# Mutating a minibinder against a Bacillota N-acetyltransferase

The target is an N-acetyltransferase from Bacillota.

Target sequence: MTVAKDFNLTKESVPTNPAFIELDAIIKMREKGIEMYGIYLADKCVGFVAIEKANEEVYRLEKLAVLPGYRHHGYGKELIDFVFNRVSDLGGKVVSIAIINDSVILKQWYIENGFIESGRKVFEHLPFEVCFMEKKI

Starting minibinder: MSEEELKKIFREAKLGEGPRFVFASDEDYKKFMSELMSGTPDVEEMYERMKKAGASEEQLDFFLNIMSQRIN

In silico complex, binder last:
């Protein structure tokens, strides 16, 4: 993983509550119209995904995650299938994602879910090459 | 709790939602992200370094989009 090599990050002092998870940041996502969905076991959110409209045809699938103790039970696939249906209901035609290009396991997982690589780009301030992938729905 | 019991609870909770989809509440998302990122101290450090280097809010959000993906 290019990022880990370049930074060999933190040895110890990690903030316990990063600023990007404060309620103010979350409210800003909702104000932008980003749709935010959780998958629940009883009252616990154990998986998450966001959907952001990029244009009339393309919607971005963002922040897809399942908590460590709940992985390998099909929850990621259930969330991604929900996204395909929701984007179709919204009139979208393409679901797009972005990942670290060197994240081989994650890339393969998206390939298994019908995504095809559509491009690569290096962005200012990002310490890795980004791989874009798309699925026509 | 067994893996089979977890799968049943998830499916029953999904079916009991009423609407077609499950919305995350802001508080539940905060709890989720706190737990998700608790084992990834490098992400917070990279975020702060990017912020100090002049990354825009859009660039920081894009970084988080990529780094938060955890499904395996």
């Amino acid at each position: 993983m290019t990022v880990a090599k370049d930074f060999n990050l933190t040895k110890e002092s990690v903030p316990t509550n990063p600023a990007f998870i404060e309620l103010d940041a979350i409210i800003k996502m909702r104000e932008k119209g980003i749709e935010m969905y959780g998958i629940y076991l009883a009252d616990k959110c154990v998986g998450f995904v966001a959907i952001e409209k990029a244009n009339e045809e393309v919607y971005r699938l963002e922040k897809l995650a399942v908590l460590p103790g709940y992985r390998h039970h099909g929850y990621g696939k259930e969330l991604i299938d929900f996204v395909f249906n929701r984007v179709s209901d919204l009139g979208g035609k393409v679901v797009s994602i972005a990942i670290i290009n060197d994240s081989v396991i994650l890339k393969q997982w998206y390939i298994e879910n019908g995504f095809i690589e559509s491009g690569r780009k290096v962005f200012e301030h990002l310490p890795f090459e980004v791989c874009f992938m798309e699925k026509k729905i | 709790m067994s893996e089979e019991e977890l799968k049943k609870i998830f499916r029953e909770a999904k079916l009991g939602e009423g609407p077609r989809f499950v919305f995350a509440s802001d508080e539940d998302y905060k709890k989720f992200m706190s737990e998700l990122m608790s084992g990834t101290p490098d992400v917070e450090e990279m975020y702060e370094r990017m912020k100090k280097a002049g990354a825009s809010e859009e660039q920081l959000d894009f970084f988080l989009n990529i780094m938060s993906q955890r499904i395996n």

All structures and changes in binding described here are computed predictions, not measurements.

1. The binder mutations E35W, in helix 2, and F63Y, in helix 4, are predicted to weaken binding greatly. Tryptophan gives up the glutamate's salt bridge to target K44 and its contact with L67. Tyrosine hydrogen-bonds to the backbone of target E124 and meets F123, H125 and L126, but leaves F128. The whole binder shifts, and its strand loses hold of target Y37 and F82. The starting design remains the parent sequence, the best so far and the basis for the next design.

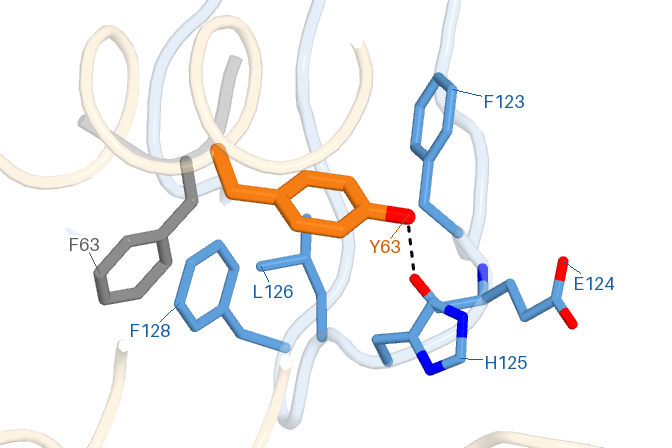
Binder F63Y beside target F123, E124, H125, L126 and F128, with the old side chain gray, the new one orange and target residues blue. Each close-up shows one of several predicted models, with close polar atoms joined by dashes; the text counts only contacts that most of the models share.

2. Combining F21W, in the binder's strand, with F32K, in helix 2, is predicted to weaken binding severely. In the parent, F21 touches target Y37 and F82, while F32 covers C45, V46, G47, F48, A65 and L67. The variant cannot be placed reliably on the target. Putting a charge against that largely nonpolar patch is a plausible cause, although the bulkier tryptophan may contribute. Neither mutation is kept.

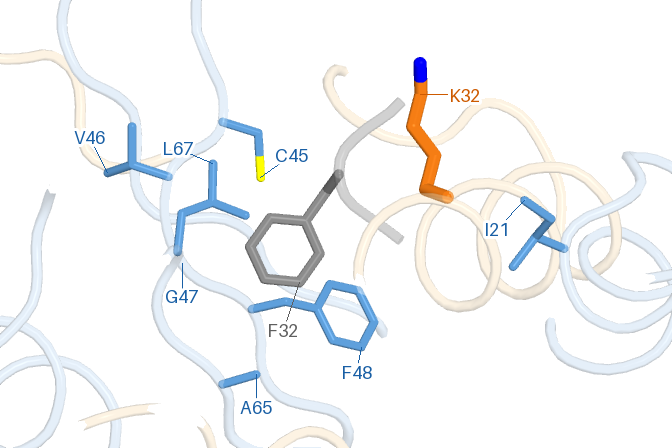
F32K, laid onto the earlier design's pose, with target I21, C45, V46, G47, F48, A65 and L67.

3. A large predicted loss of binding follows R49L, in helix 3, and I71V, in the C-terminal loop. Binder position 49 has no lasting contact with the target as either residue. I71 rests among target L64, L106 and W109, whereas the shorter valine lies against L64, A65 and V66 in a different binding pose. Losing the hydrophobic contact with L106 and W109 may be costly, and the parent stands.

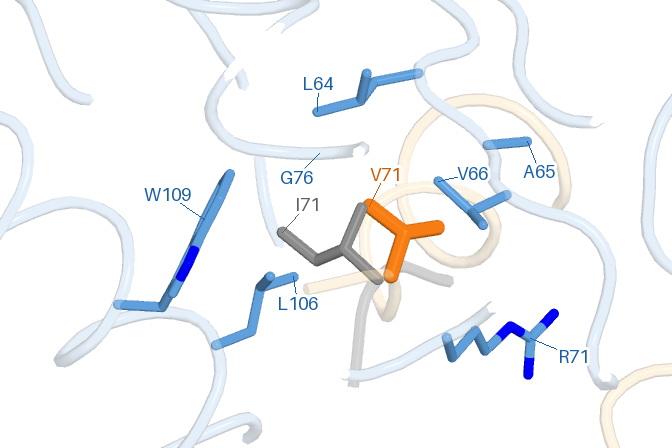
I71V with target L64, A65, V66, R71, G76, L106 and W109.

4. A24F, in the loop after the strand, and F32Q together are predicted to weaken binding sharply. Binder A24 only grazes target Y40. Phenylalanine spreads over M36, Y37, G38, Y40, C45 and F48, and its backbone hydrogen-bonds to R30 and M36. However, glutamine at 32 retains only target C45 and F48, and binder D28 loses its hydrogen bond to target Y40. The design is dropped, again suggesting that polar side chains suit position 32 poorly.

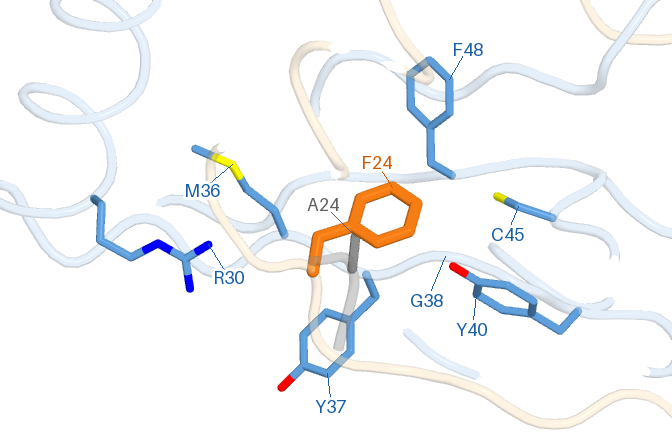
A24F with target R30, M36, Y37, G38, Y40, C45 and F48.

5. With A24L and the helix 3 mutation E45Q, predicted binding is essentially unchanged. Leucine makes the same backbone hydrogen bonds to target R30 and M36 as phenylalanine did, and touches Y40, C45 and F48. Binder position 45 stays out of the interface. The contacts do not explain why the added packing brings no gain, and the parent is retained.

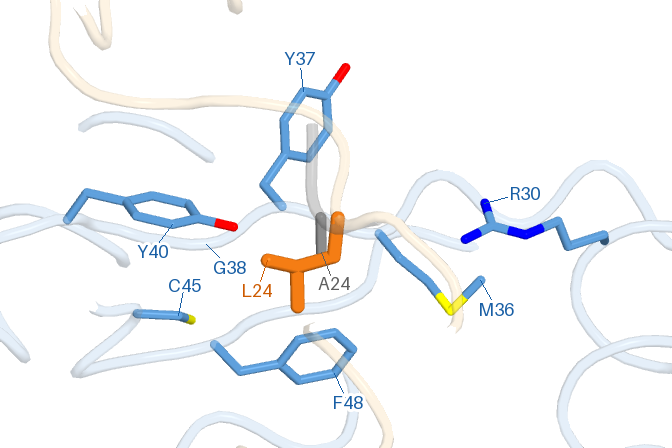
A24L with target R30, M36, Y37, G38, Y40, C45 and F48.

6. F10Y, in helix 1, and N65D, in helix 4, make little difference to predicted binding. Tyrosine loses the contacts F10 had with target I39, Y75 and E78. Aspartate still lies against target E62 and K63, though it brings a negative charge close to that of E62. Tolerance of the first change suggests that F10 contributes little. Neither mutation is carried forward.

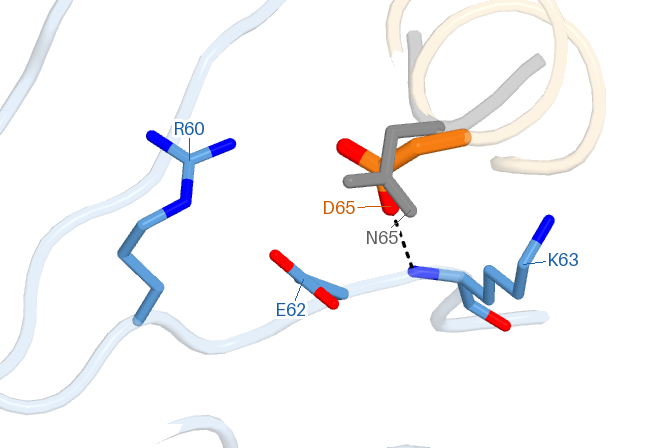
N65D with target R60, E62 and K63.

7. The C-terminal pair R70L and I71Y is predicted to weaken binding greatly. Binder R70 forms backbone hydrogen bonds with target L64 and V66; leucine loses these and meets I100 instead. Tyrosine leaves target L64, L106 and W109 for R71, and binder Q69 parts from target K63. Leucine is capable of the same backbone bonds, so their loss points to a displaced tail, perhaps because the tyrosine ring does not fit where isoleucine did. The parent is unchanged.

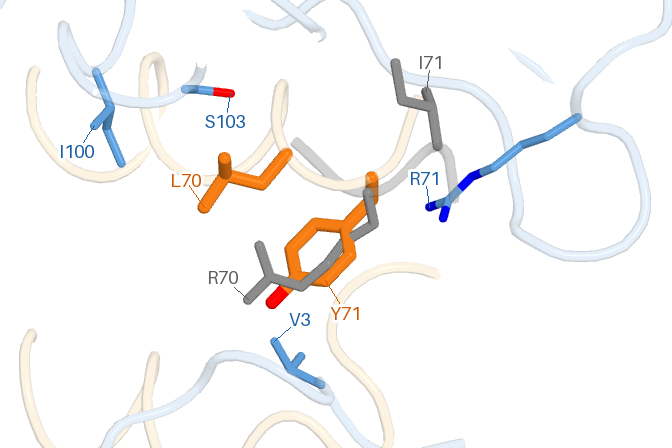
I71Y and R70L, with the old binder laid onto the new pose, beside target V3, R71, I100 and S103.

8. Pairing the strand mutation V22P with R70L is predicted to weaken binding drastically. In the parent, V22 lightly brushes target Y37, G38 and Y40, and R70 bonds to the backbone of L64 and V66. No dependable bound structure emerges for the variant. Proline lacks the amide hydrogen used in strand pairing and could disrupt this segment, but R70L may be equally responsible. Both are discarded.

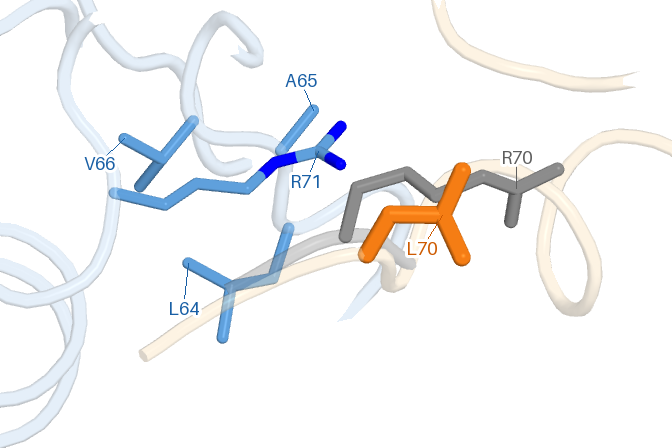
R70L with target L64, A65, V66 and R71.

9. A24V and A55S, the latter in the loop before helix 4, are predicted to strengthen binding. Where alanine scarcely reached target Y40, valine contacts M36, Y37 and F48 and makes backbone hydrogen bonds to R30 and M36. Serine gives up the contact of A55 with target H125, and binder F21 loses target Y37. Leucine and phenylalanine at 24 made the same hydrogen bonds, so any advantage of valine may lie in its compact, branched shape, which favors an extended backbone. This design becomes the parent sequence.

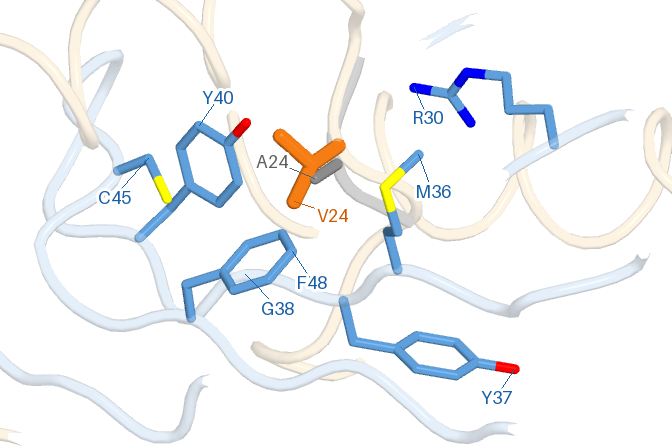
A24V with target R30, M36, Y37, G38, Y40, C45 and F48.

10. The reversion V24A, together with Q59D in helix 4, is predicted to weaken binding. Alanine loses valine's hydrogen bonds and hydrophobic contacts, returning to a glancing contact with target Y40. Binder position 59 touches target H125 as either glutamine or aspartate. The reversion is therefore the likelier cause, and the parent keeps V24.

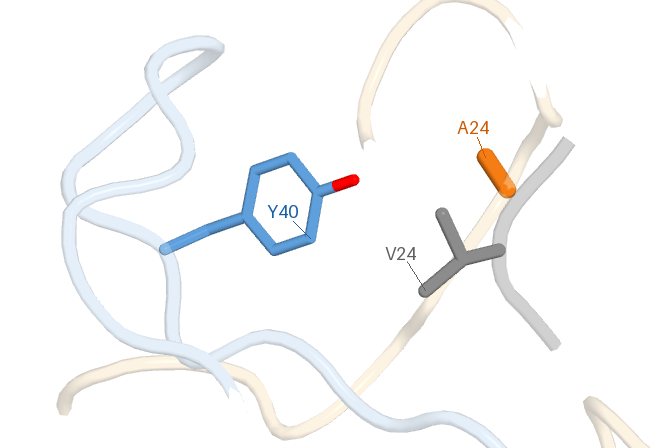
V24A, with the old binder laid onto the new pose, beside target Y40.

11. For D61E and N65Y, both in helix 4, the prediction is much weaker binding. In the parent, D61 sits near target E62 and forms a salt bridge with K63, while N65 touches both residues and hydrogen-bonds to the K63 backbone. The variant has no trustworthy modelled position on the target. As aspartate was tolerated at 65, the large ring may be crowding a tight polar site, though the longer glutamate could also interfere. Neither is adopted.

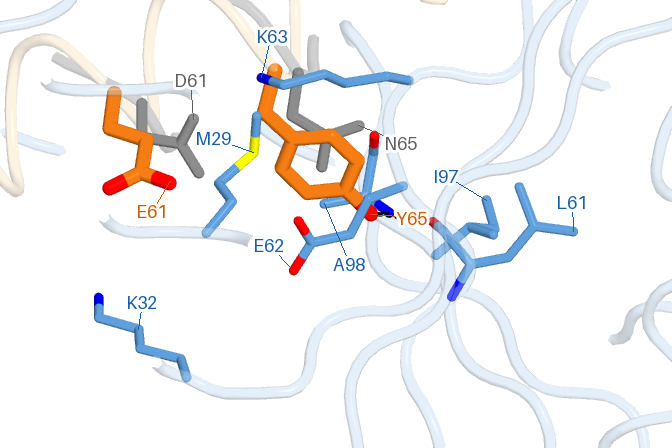
N65Y and D61E with target M29, K32, L61, E62, K63, I97 and A98.

12. R70K and I71P are predicted to strengthen binding. Lysine preserves the backbone hydrogen bonds to target L64 and V66 and adds a contact with R71. Proline occupies the same site as isoleucine, against target L64, L106 and W109, which neither valine nor tyrosine managed. Its ring may hold the tail in a suitable conformation while supplying a nonpolar surface, although the two mutations' effects cannot be separated. Both enter the parent sequence.

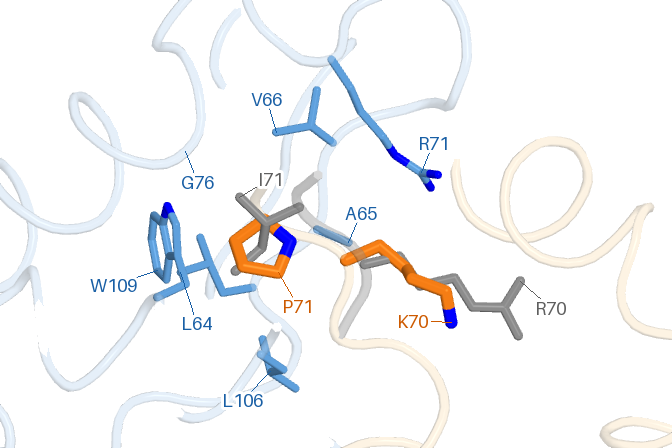
I71P and R70K with target L64, A65, V66, R71, G76, L106 and W109.

13. In helix 2, Y29F and E35M are predicted to weaken binding. Phenylalanine keeps the tyrosine's contacts with target I26 and F48. Methionine still touches target K44 and L67 but cannot form a salt bridge with the lysine. That missing charge pair is a reasonable explanation, though the lost tyrosine hydroxyl may matter too. The parent stays as it is.

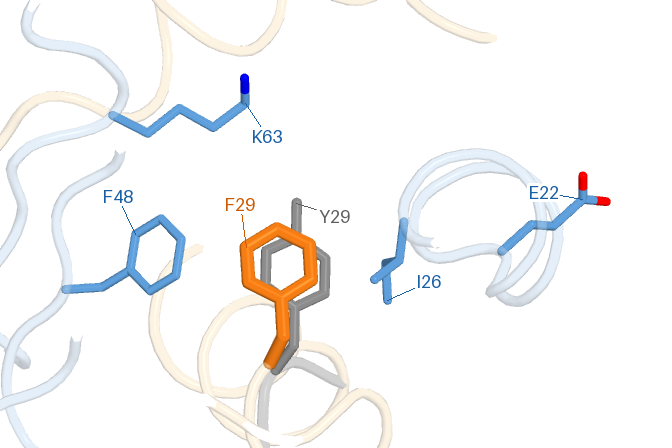
Y29F with target E22, I26, F48 and K63.

14. Introducing E35D and F63L is predicted to weaken binding. Aspartate maintains both the salt bridge to target K44 and the contact with L67. Leucine, however, hardly reaches target L126 and F128, which the phenylalanine ring lies against. The loss more probably comes from this reduced hydrophobic packing, and the design is set aside.

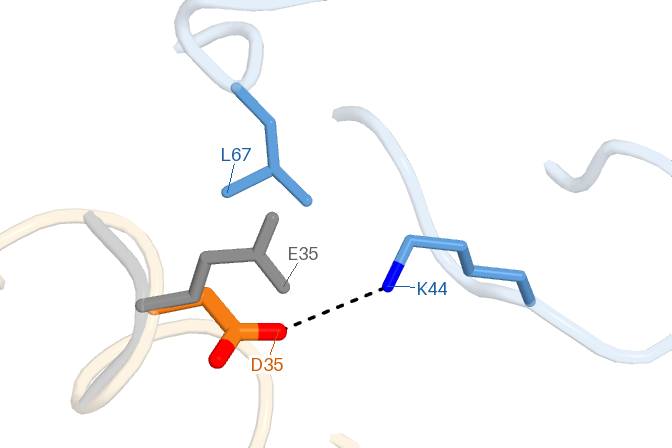
E35D with target K44 and L67.

15. Predicted binding holds about level with F21Y and the helix 4 mutation F62M. In this parent F21 has no persistent target contact, and tyrosine gains none. Methionine keeps target F123, L126 and V130 but loses A98 and F132, while binder I66 picks up A98. A flexible hydrophobic side chain thus seems adequate at 62, but the parent is not replaced.

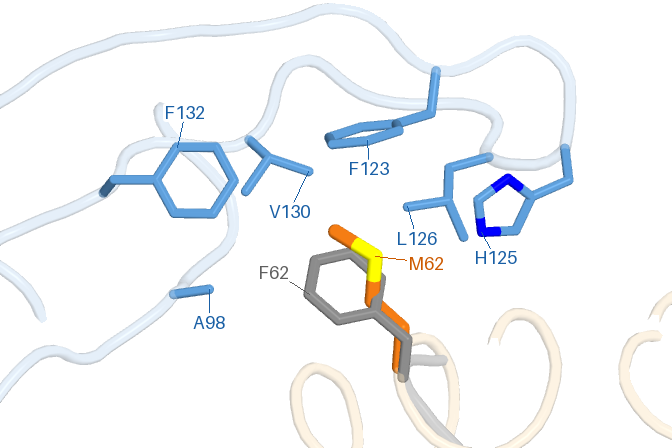
F62M with target A98, F123, H125, L126, V130 and F132.

16. F21L and the helix 3 mutation E44I are predicted to strengthen binding. Unlike the phenylalanine it replaces, leucine settles among target Y37, I39, L79 and F82. Isoleucine exchanges the glutamate's contact with target P18 for one with F20. Each mutation places an aliphatic side chain against a hydrophobic surface, so either or both may supply the gain. The pair is carried into a new parent sequence.

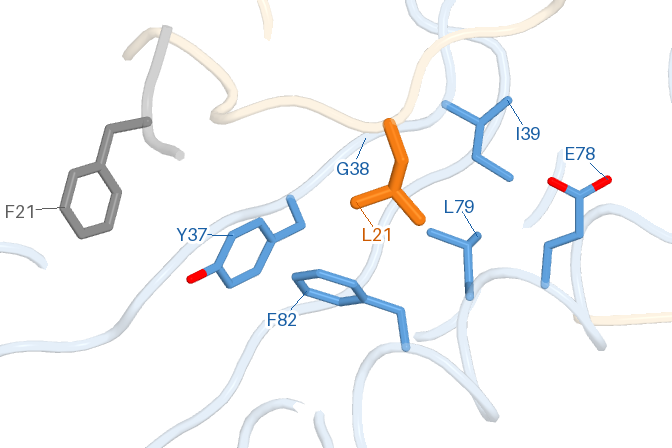
F21L, with the old binder laid onto the new pose, beside target Y37, G38, I39, E78, L79 and F82.

17. S34K, in helix 2, and Q59D leave predicted binding much as it was. Serine has no regular partner, whereas lysine hydrogen-bonds to target N17 and touches I21. Binder L21 meanwhile loses target I39, and position 59 only skims H125 as either residue. The parent is kept. Tolerance of Q59D here supports the inference that V24A caused the loss in design 10.

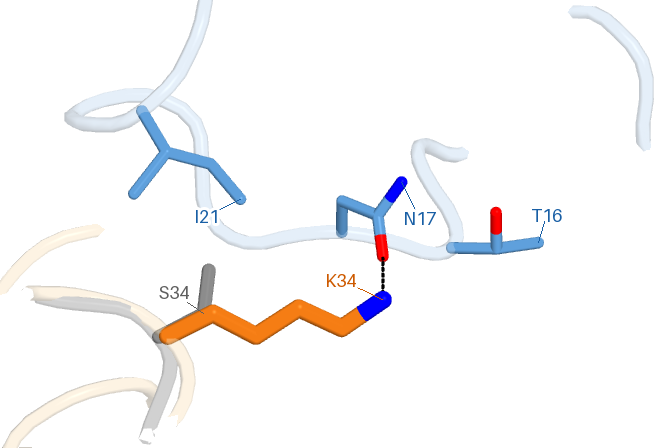
S34K with target T16, N17 and I21.

The best design overall is design 16, which carries F21L, A24V, E44I, A55S, R70K and I71P. Its interface is modelled with confidence, and it is predicted to bind much more strongly than the starting minibinder.

Final sequence: MSEEELKKIFREAKLGEGPRLVFVSDEDYKKFMSELMSGTPDVIEMYERMKKAGSSEEQLDFFLNIMSQKPN

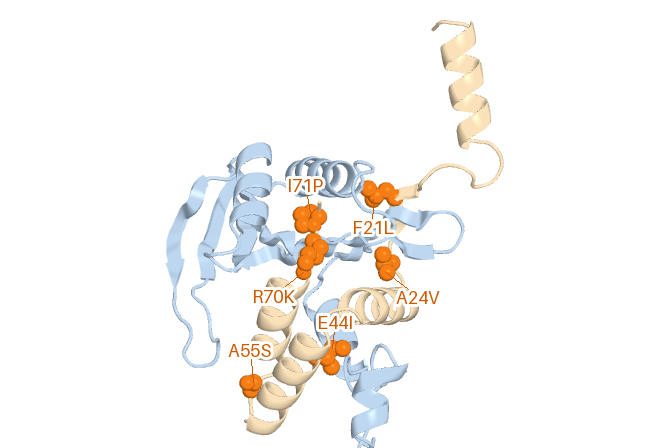
The final complex, with the target pale blue, the binder pale orange and side chains that differ from the start shown as orange spheres.

Against this target, the predictions favor a binder strand that pairs with the target backbone at G38 and Y40, followed by a loop that bonds to M36. Aliphatic side chains suit this segment: leucine at binder position 21, facing target Y37, I39, L79 and F82, and valine at 24, facing M36, Y37 and F48. In helix 2, they favor phenylalanine at 32 over the target patch around F48, A65 and L67, and an acidic residue at 35 opposite target K44. Isoleucine at binder position 44 suits target F20.

Helix 4 presents hydrophobic residues at 62, 63, 66 and 67 to the target surface that includes I100, F123, L126 and F128. Methionine appears acceptable at 62, while phenylalanine is preferred at 63. Small polar residues at binder positions 61 and 65 suit target E62 and K63. The favored tail has lysine at 70, bonded to the backbone of target L64 and V66, and proline at 71 against L106 and W109.

The changes to avoid are inferred from paired mutations, so each remains tentative. They are polar residues at binder position 32, loss of the negative charge at 35, proline at 22, tyrosine at 65, and substitutions at 70 or 71 that draw the tail out of its site.